Student: The target is a small secreted protein from Sordariomycetes.
Target sequence: MVYLTSYSGICLAALLITAQAQEHLNITALTGRDNISVLECWQFVNPFIMLTTPGRIGTQSLQLPSPANASYDIIPSHFDGVLHNAPRRQFVWWISGQVHFTLPNATDEAWIYGGKNGLIFAEDTADVSEWGHGTAFPSDEETVALTMPTVDGVVPEHTVLHNGACGPQELSD
Starting minibinder, the first parent: GLTIEELIDILEHGPLDQEQAYDVIMELLELLEARFRRRMRGDDGDRDDRDERAENKRARKVISKNAEKYGITLY
Structures and binding changes here are all computed predictions, and no measurement has confirmed them.
The first candidate carries R53K + E68V on helix 3 and Y75F at the end of the closing loop. How does it fare?

Tutor: Predicted affinity is higher, so this candidate becomes the parent. R53 packs on the target's E130 and forms a salt bridge with it, whereas K53 makes only slight contact. V68 still packs on the target's R88 but gives up E68's salt bridge. F75 loses Y75's hydrogen bond to D73 and its backbone bonds to H84 and H133, yet keeps packing on D73, I75, W94 and F137 and adds F79. Binder T73 also gains a hydrogen bond to S71. A nonpolar ring may suit the hydrophobic residues around position 75, but the three mutations came together and none can be credited alone.

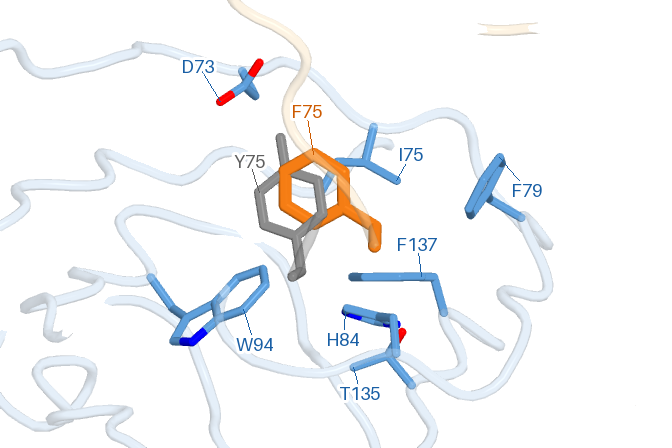
Y75F, with the old side chain in gray, the new one in orange and target residues including D73, I75, F79 and F137 in blue. Here and below, any dashes link polar atoms that lie close in one sampled model; the text follows the consensus of the predictions, so the two can differ.

Student: On that parent, G45S falls in a loop, D49I and R60F on helix 3, and T73S in the closing loop. What is the result?

Tutor: The predicted effect is positive, and the four mutations are carried forward. Positions 45 and 49 have no steady target contact before or after. R60 hydrogen-bonds to the backbone of E130 and W131 and packs on W131; F60 drops those bonds and packs on both residues. S73 keeps the bond to the target's S71 and adds one to D73, while K53 now packs on E130. A large nonpolar side chain may suit W131 better than a charged one, though the gain belongs to the set.

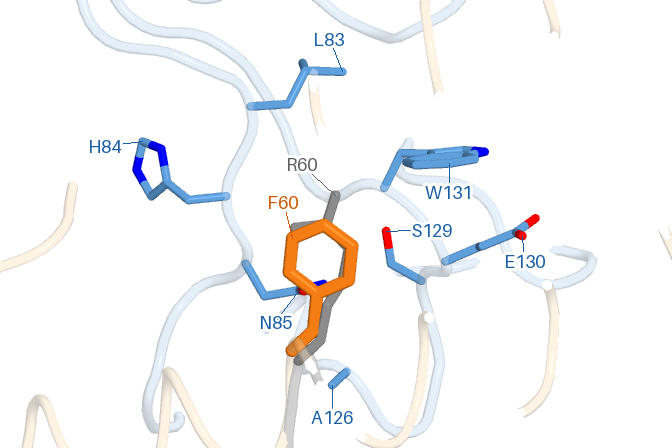
R60F beside the target's N85, E130 and W131.

Student: Now R35S on helix 2, K53I on helix 3 and L74F in the closing loop. Where does that leave the candidate?

Tutor: Far behind: predicted affinity is much lower, and the parent stays. In the parent, R35 packs on the target's W131, K53 on E130 and L74 on H84. The model gives the candidate no reliable placement, so its new contacts can't be read. Losing K53's positive charge beside acidic E130 may hurt, but the share of each mutation is unknown.

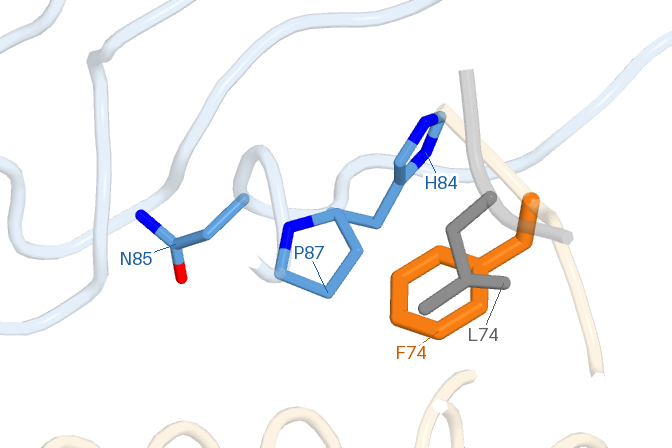
L74F laid onto the earlier design's pose, near the target's H84, N85 and P87.

Student: What about E33M on helix 2, F60V on helix 3 and L74Y in the closing loop?

Tutor: The predicted effect is strongly negative, so the parent is kept. There, E33 packs on the target's V82 and its side chain hydrogen-bonds to the backbone of L83, F60 packs on E130 and W131, and L74 packs on H84. Again the modelled complex is too uncertain to show what replaces them. Methionine can't supply E33's charged, hydrogen-bonding group, which is one plausible cause among three mutations.

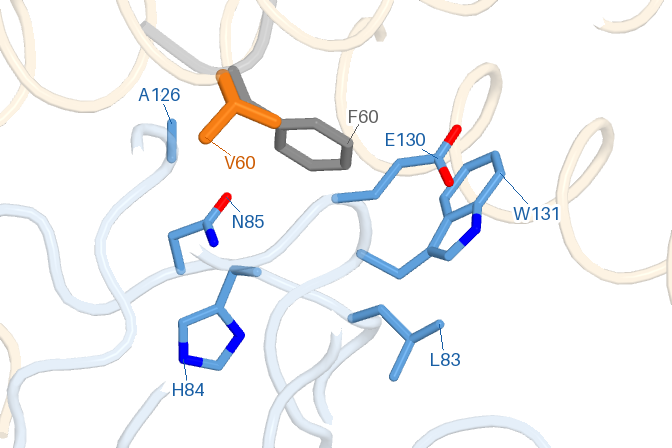
F60V laid onto the earlier design's pose, near the target's L83, E130 and W131.

Student: The next candidate has Y22N on helix 2 and V62A on helix 3. Does it change anything?

Tutor: Yes, predicted affinity is higher, and this candidate is the new parent. Neither residue has a steady target contact in either version. The one interface gain is elsewhere: binder R39, on helix 2, now packs on the target's W131. The contacts don't show how the two mutations would bring that about, or which matters.

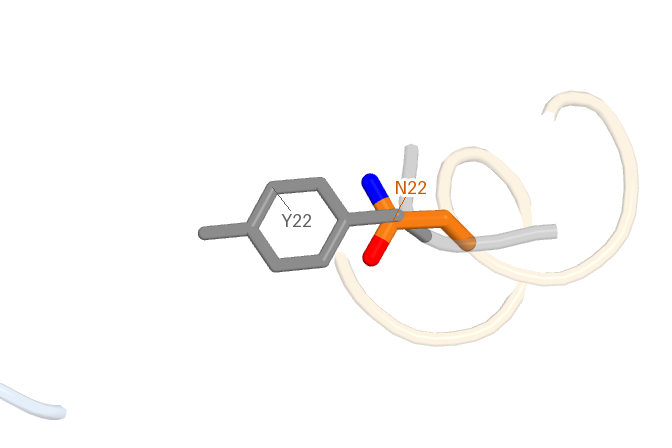
Y22N, with no target residue close enough to be drawn.

Student: On this parent, try F60I on helix 3 with L74E + F75Q in the closing loop.

Tutor: Predicted affinity is much lower, and the parent stands. Its F60 packs on the target's E130 and W131, L74 on H84 and P87, and F75 on I75, F79 and F137. No dependable pose emerges for the candidate. Polar Q75 is probably a poor match for those hydrophobic residues, but the other two mutations may contribute as well.

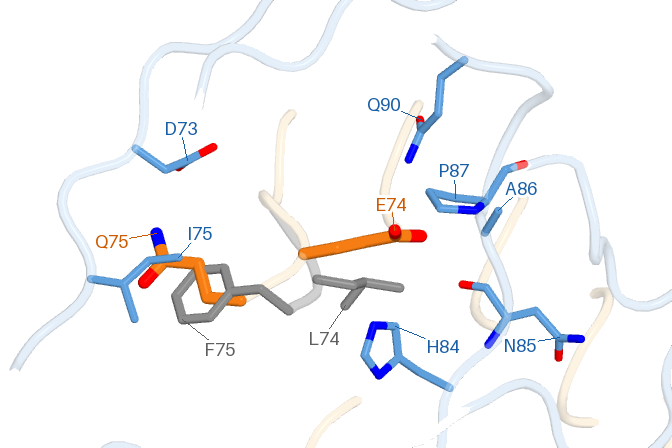
F75Q and L74E laid onto the earlier design's pose, near the target's I75, H84 and P87.

Student: And L29I + R39N on helix 2, K57Y on helix 3 and F75M in the closing loop?

Tutor: The predicted effect is negative, and large; nothing is carried forward. The parent's L29 packs on the target's V82, R39 forms a salt bridge with E130 and packs on W131, K57 packs on D127, and F75 packs on I75, F79 and F137. How the candidate would sit is unresolved. Neutral N39 can't keep the salt bridge, a likely cost, though four contact positions change at once.

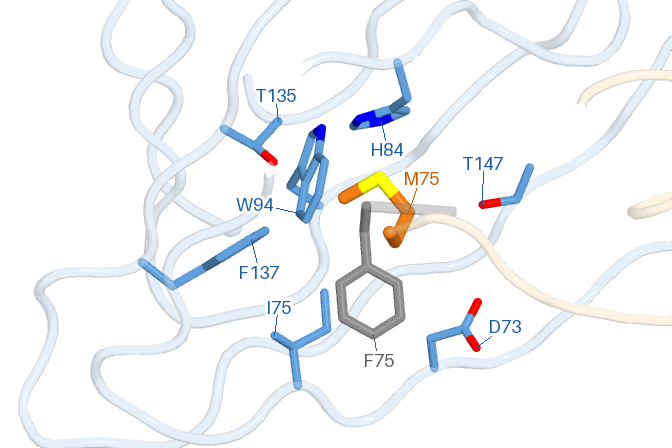
F75M laid onto the earlier design's pose, near the target's I75, H84 and F137.

Student: Next come F36Q on helix 2, N56L + F60Y on helix 3 and S73A in the closing loop.

Tutor: This candidate falls far below the parent in predicted affinity, so the parent remains. F36 packs on the target's L83, P104 and W131; N56 hydrogen-bonds to E130 and packs on W131; F60 packs on E130 and W131; S73 hydrogen-bonds to S71 and D73. The candidate's own contacts can't be trusted. L56 and A73 both lack side chains that can hydrogen-bond, which may explain part of the drop.

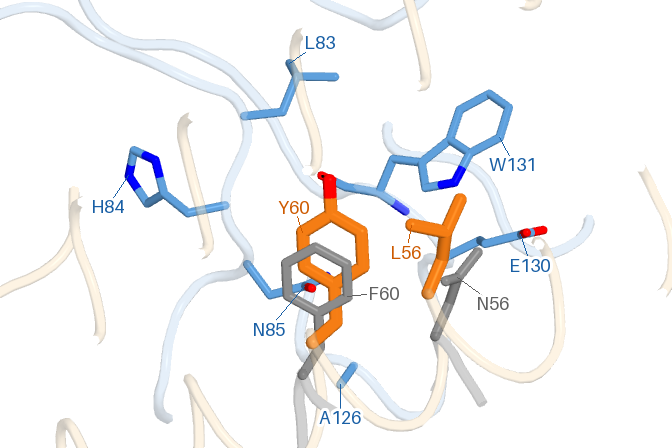
F60Y and N56L near the target's L83, E130 and W131.

Student: How about F36Y on helix 2, D46G in a loop and F60M on helix 3?

Tutor: Predicted affinity is essentially unchanged, so the parent is retained. Y36 keeps F36's packing on the target's L83, P104 and W131 and adds a hydrogen bond to the backbone of N105. M60 still packs on W131 but trades E130 for N85. Position 46 has no steady contact either way, and F75 gains a backbone bond to H84. M60 is also large and nonpolar, which may be why the swap is tolerated here.

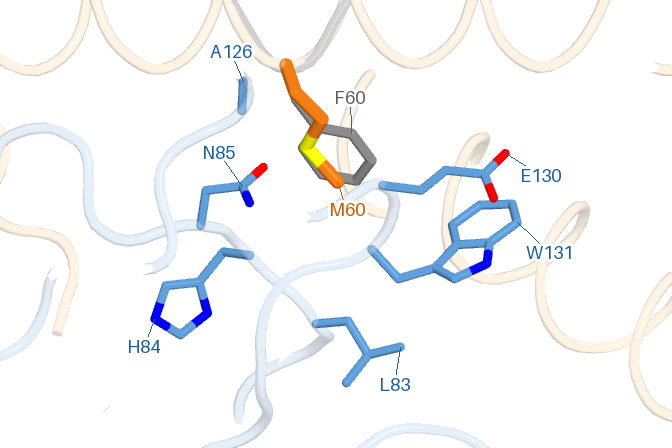
F60M near the target's N85, E130 and W131.

Student: Only two mutations now: L29V on helix 2 and N56S on helix 3.

Tutor: Predicted affinity is much lower, and the parent holds. It has L29 packing on the target's V82, and N56 hydrogen-bonding to E130 and packing on W131. The computed pose is not reliable enough to compare. Both replacements are smaller, so lost packing is a reasonable guess, but the pair can't be separated.

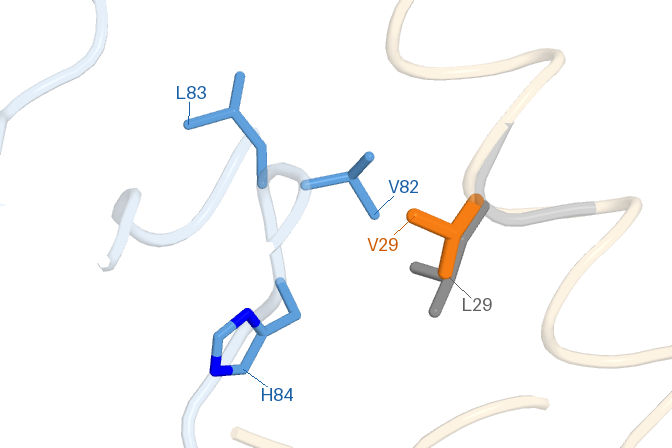
L29V laid onto the earlier design's pose, near the target's V82, L83 and H84.

Student: Then K61T on helix 3 with F75W in the closing loop?

Tutor: The predicted effect is close to zero, and the parent stays in place. K61's salt bridge with the target's D127 disappears, leaving T61 with a faint contact to A126. W75 keeps I75 and F137, loses F79, and gains packing on D73 and W94, a hydrogen bond to D73 and backbone bonds to H84 and H133. L74 stops packing on H84. The gains around the new aromatic ring may offset the lost charge pair.

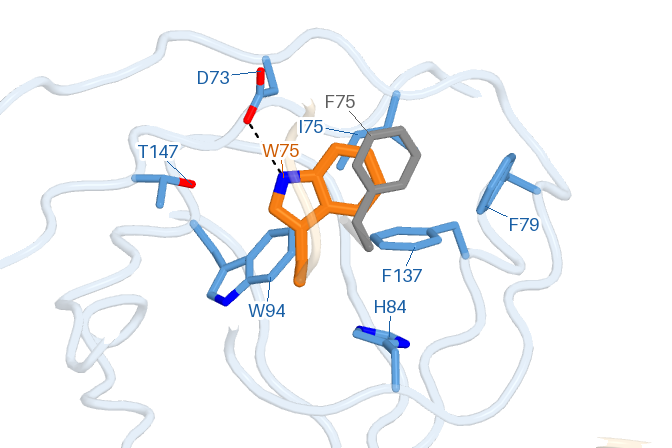
F75W near the target's D73, I75, W94 and F137.

Student: What do E33A + R35N on helix 2 and K61L + S64Y on helix 3 do?

Tutor: They bring a large predicted loss, so the parent is unchanged. Its E33 packs on the target's V82 and hydrogen-bonds to the backbone of L83, R35 packs on W131, K61 forms a salt bridge with D127, and S64 packs on P87. No trustworthy arrangement is found for the candidate. A33 has no side chain able to hydrogen-bond, a probable contributor among four.

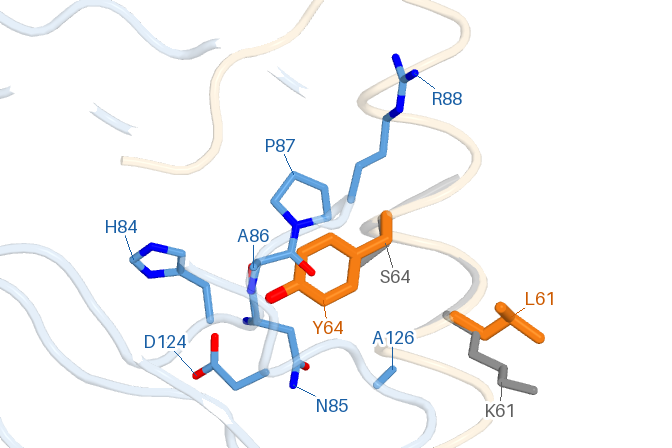
S64Y and K61L laid onto the earlier design's pose, near the target's P87, R88 and A126.

Student: F36Y returns, with G14R in a loop and K53R on helix 3. Is this different?

Tutor: Predicted affinity barely moves, and the parent stays. Y36 again keeps the packing on the target's L83, P104 and W131 and hydrogen-bonds to the backbone of N105. R53 packs on E130 as K53 does and adds a salt bridge. R14 reaches no steady contact. Lysine and arginine are both positively charged, which probably makes them interchangeable beside E130.

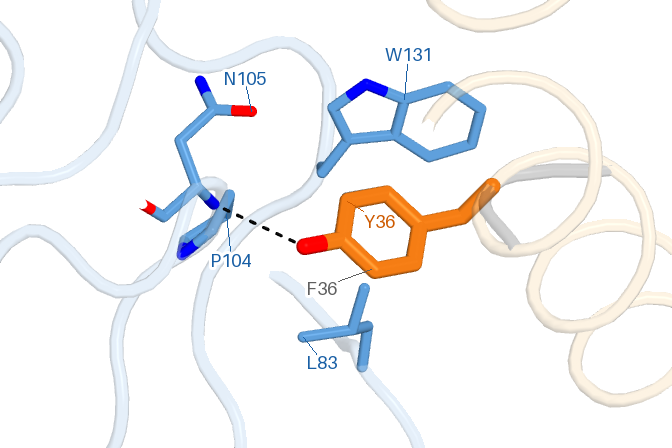
F36Y near the target's L83, P104, N105 and W131.

Student: And a helix 2 set, L29M + F36I + R39N?

Tutor: Predicted affinity is much lower, so the parent is kept. M29 packs on the target's V82 and adds H84, and I36 keeps L83 and W131 but loses P104. N39 has no steady contact, so R39's salt bridge with E130 and packing on W131 are gone. Elsewhere, R35 leaves W131, N56 loses its bond to E130 and K57 leaves D127, while L74 and F75 gain backbone bonds to Q90 and H84. Removing R39's charge may weigh heavily, but the mutations aren't isolated.

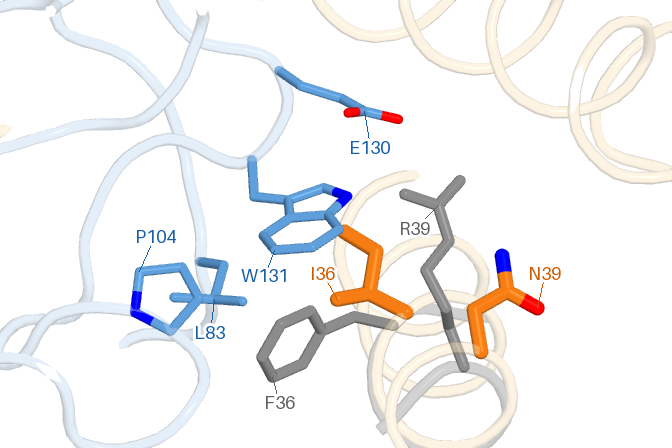
F36I and R39N near the target's L83, P104, E130 and W131.

Student: Consider E30M + L32I on helix 2, N56F on helix 3 and F75Q in the closing loop.

Tutor: The predicted effect is sharply negative, and the parent survives. E30 has no steady contact there and L32 only grazes the target's W131, but N56 hydrogen-bonds to E130 and packs on W131, and F75 packs on I75, F79 and F137. The candidate's pose is unreliable. F56 can't hydrogen-bond through its side chain, and that may matter alongside the polar Q75.

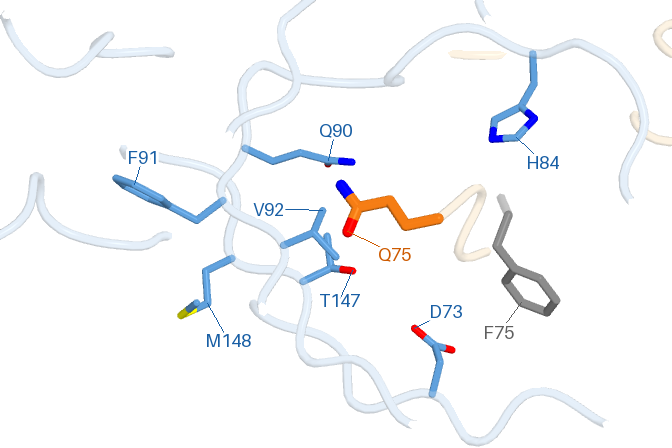
F75Q laid onto the earlier design's pose, near the target's D73, H84 and V92.

Student: What of F36T on helix 2, N56D on helix 3 and F75H in the closing loop?

Tutor: Predicted affinity drops a long way, so the parent remains. It has F36 on the target's L83, P104 and W131, N56 bonded to E130 and packed on W131, and F75 on I75, F79 and F137. No firm pose shows what the replacements do. D56 would put a negative charge near negative E130, a likely source of repulsion, though not provably the main one.

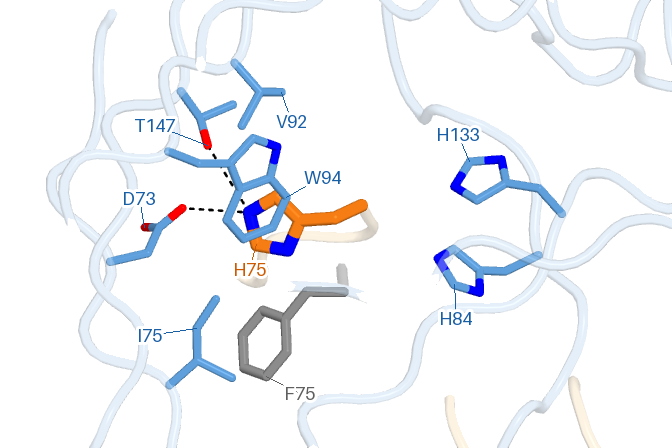
F75H near the target's D73, I75, H84 and W94.

Student: Now L29E + R39M + M40F, all on helix 2.

Tutor: Predicted affinity is lower, though the fall is less severe than in the previous candidate, and the parent stays. E29 still packs on the target's V82. M39 keeps W131 but loses the salt bridge with E130, while F40 packs on N105, which M40 only brushed. N56's bond to E130, K57's contact with D127 and F75's with F79 also vanish. The missing charge at 39 is a plausible factor, not an isolated one.

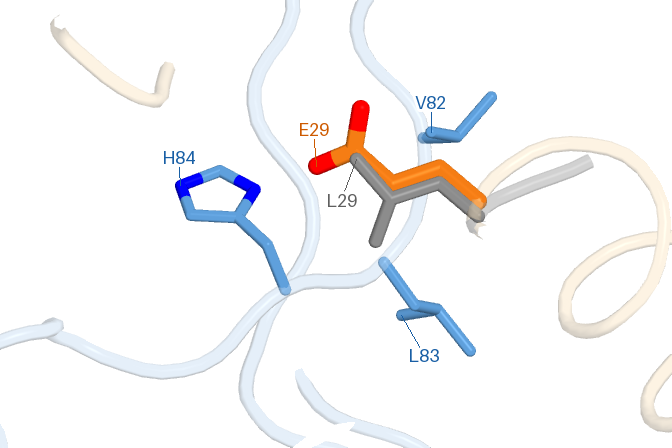
L29E near the target's V82, L83 and H84.

Student: And L32F on helix 2, N56L on helix 3 and F75Y in the closing loop?

Tutor: Predicted affinity is much lower, and the parent is retained. F32 gains packing on the target's L83 and W131. Y75 keeps I75, F79 and F137, and adds packing on and a hydrogen bond to D73, plus a backbone bond with V82. K57 gains packing and a salt bridge with E130, and F60 gains L83. Against this, L56 loses N56's bond to E130 and just touches W131, R35 leaves W131, and R39 loses both E130 and W131. Nonpolar L56 can't replace that hydrogen bond, which may contribute.

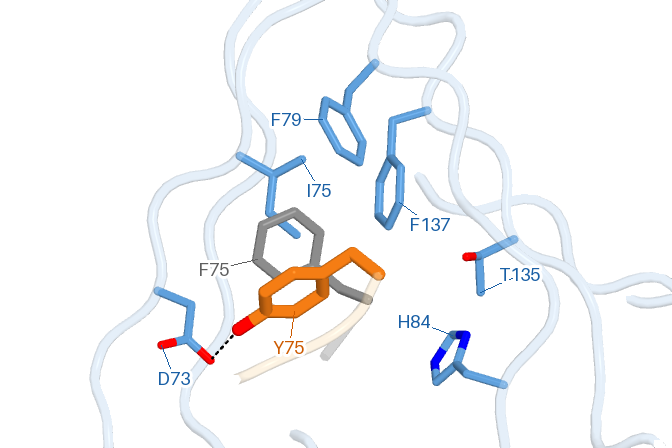
F75Y near the target's D73, I75, F79 and F137.

Student: So which design is best overall?

Tutor: The parent set by Y22N + V62A, which also carries the seven mutations accepted before it. Its predicted affinity is far higher than the starting design's.
Best design: GLTIEELIDILEHGPLDQEQANDVIMELLELLEARFRRRMRGDDSDRDIRDEKAENKRAFKAISKNAVKYGISLF

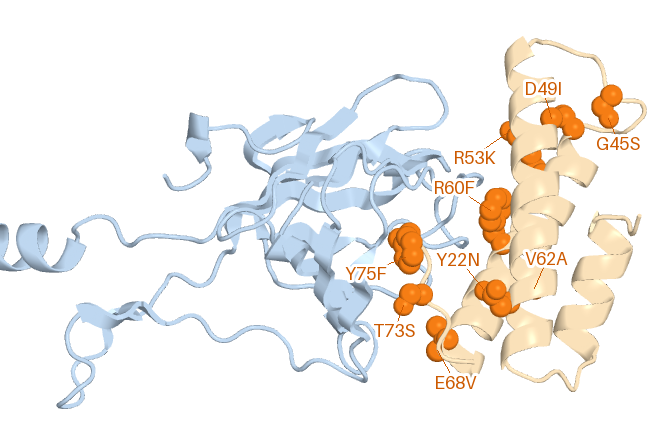
The whole final complex, with the target in pale blue, the binder in pale orange and the side chains that differ from the start as orange spheres.

Student: What does this target want from a binder?

Tutor: The predictions favor a large nonpolar side chain at 60, facing the target's E130 and W131: F is in the best design and M is tolerated, while V, I and Y appear only in failing sets. At 75, near I75, F79 and F137, they favor F or W; Q, M and H accompany large losses, and Y remains unclear. At 36, against L83, P104 and W131, F and Y look equivalent, while Q, T and I come with losses.

Around acidic E130, keep a positive charge at 53, where K and R both serve, and R at 39. Keep N56 too, since every set replacing it does much worse. E33, L29, R35 and L74 also look worth keeping, though they were never tested alone. K61 is less certain: T is tolerated alongside F75W, while L appears in a failing set.

Avoid polar side chains at 75, lost charge at 39, and changes to several contact residues at once, which also hide the cause of any loss.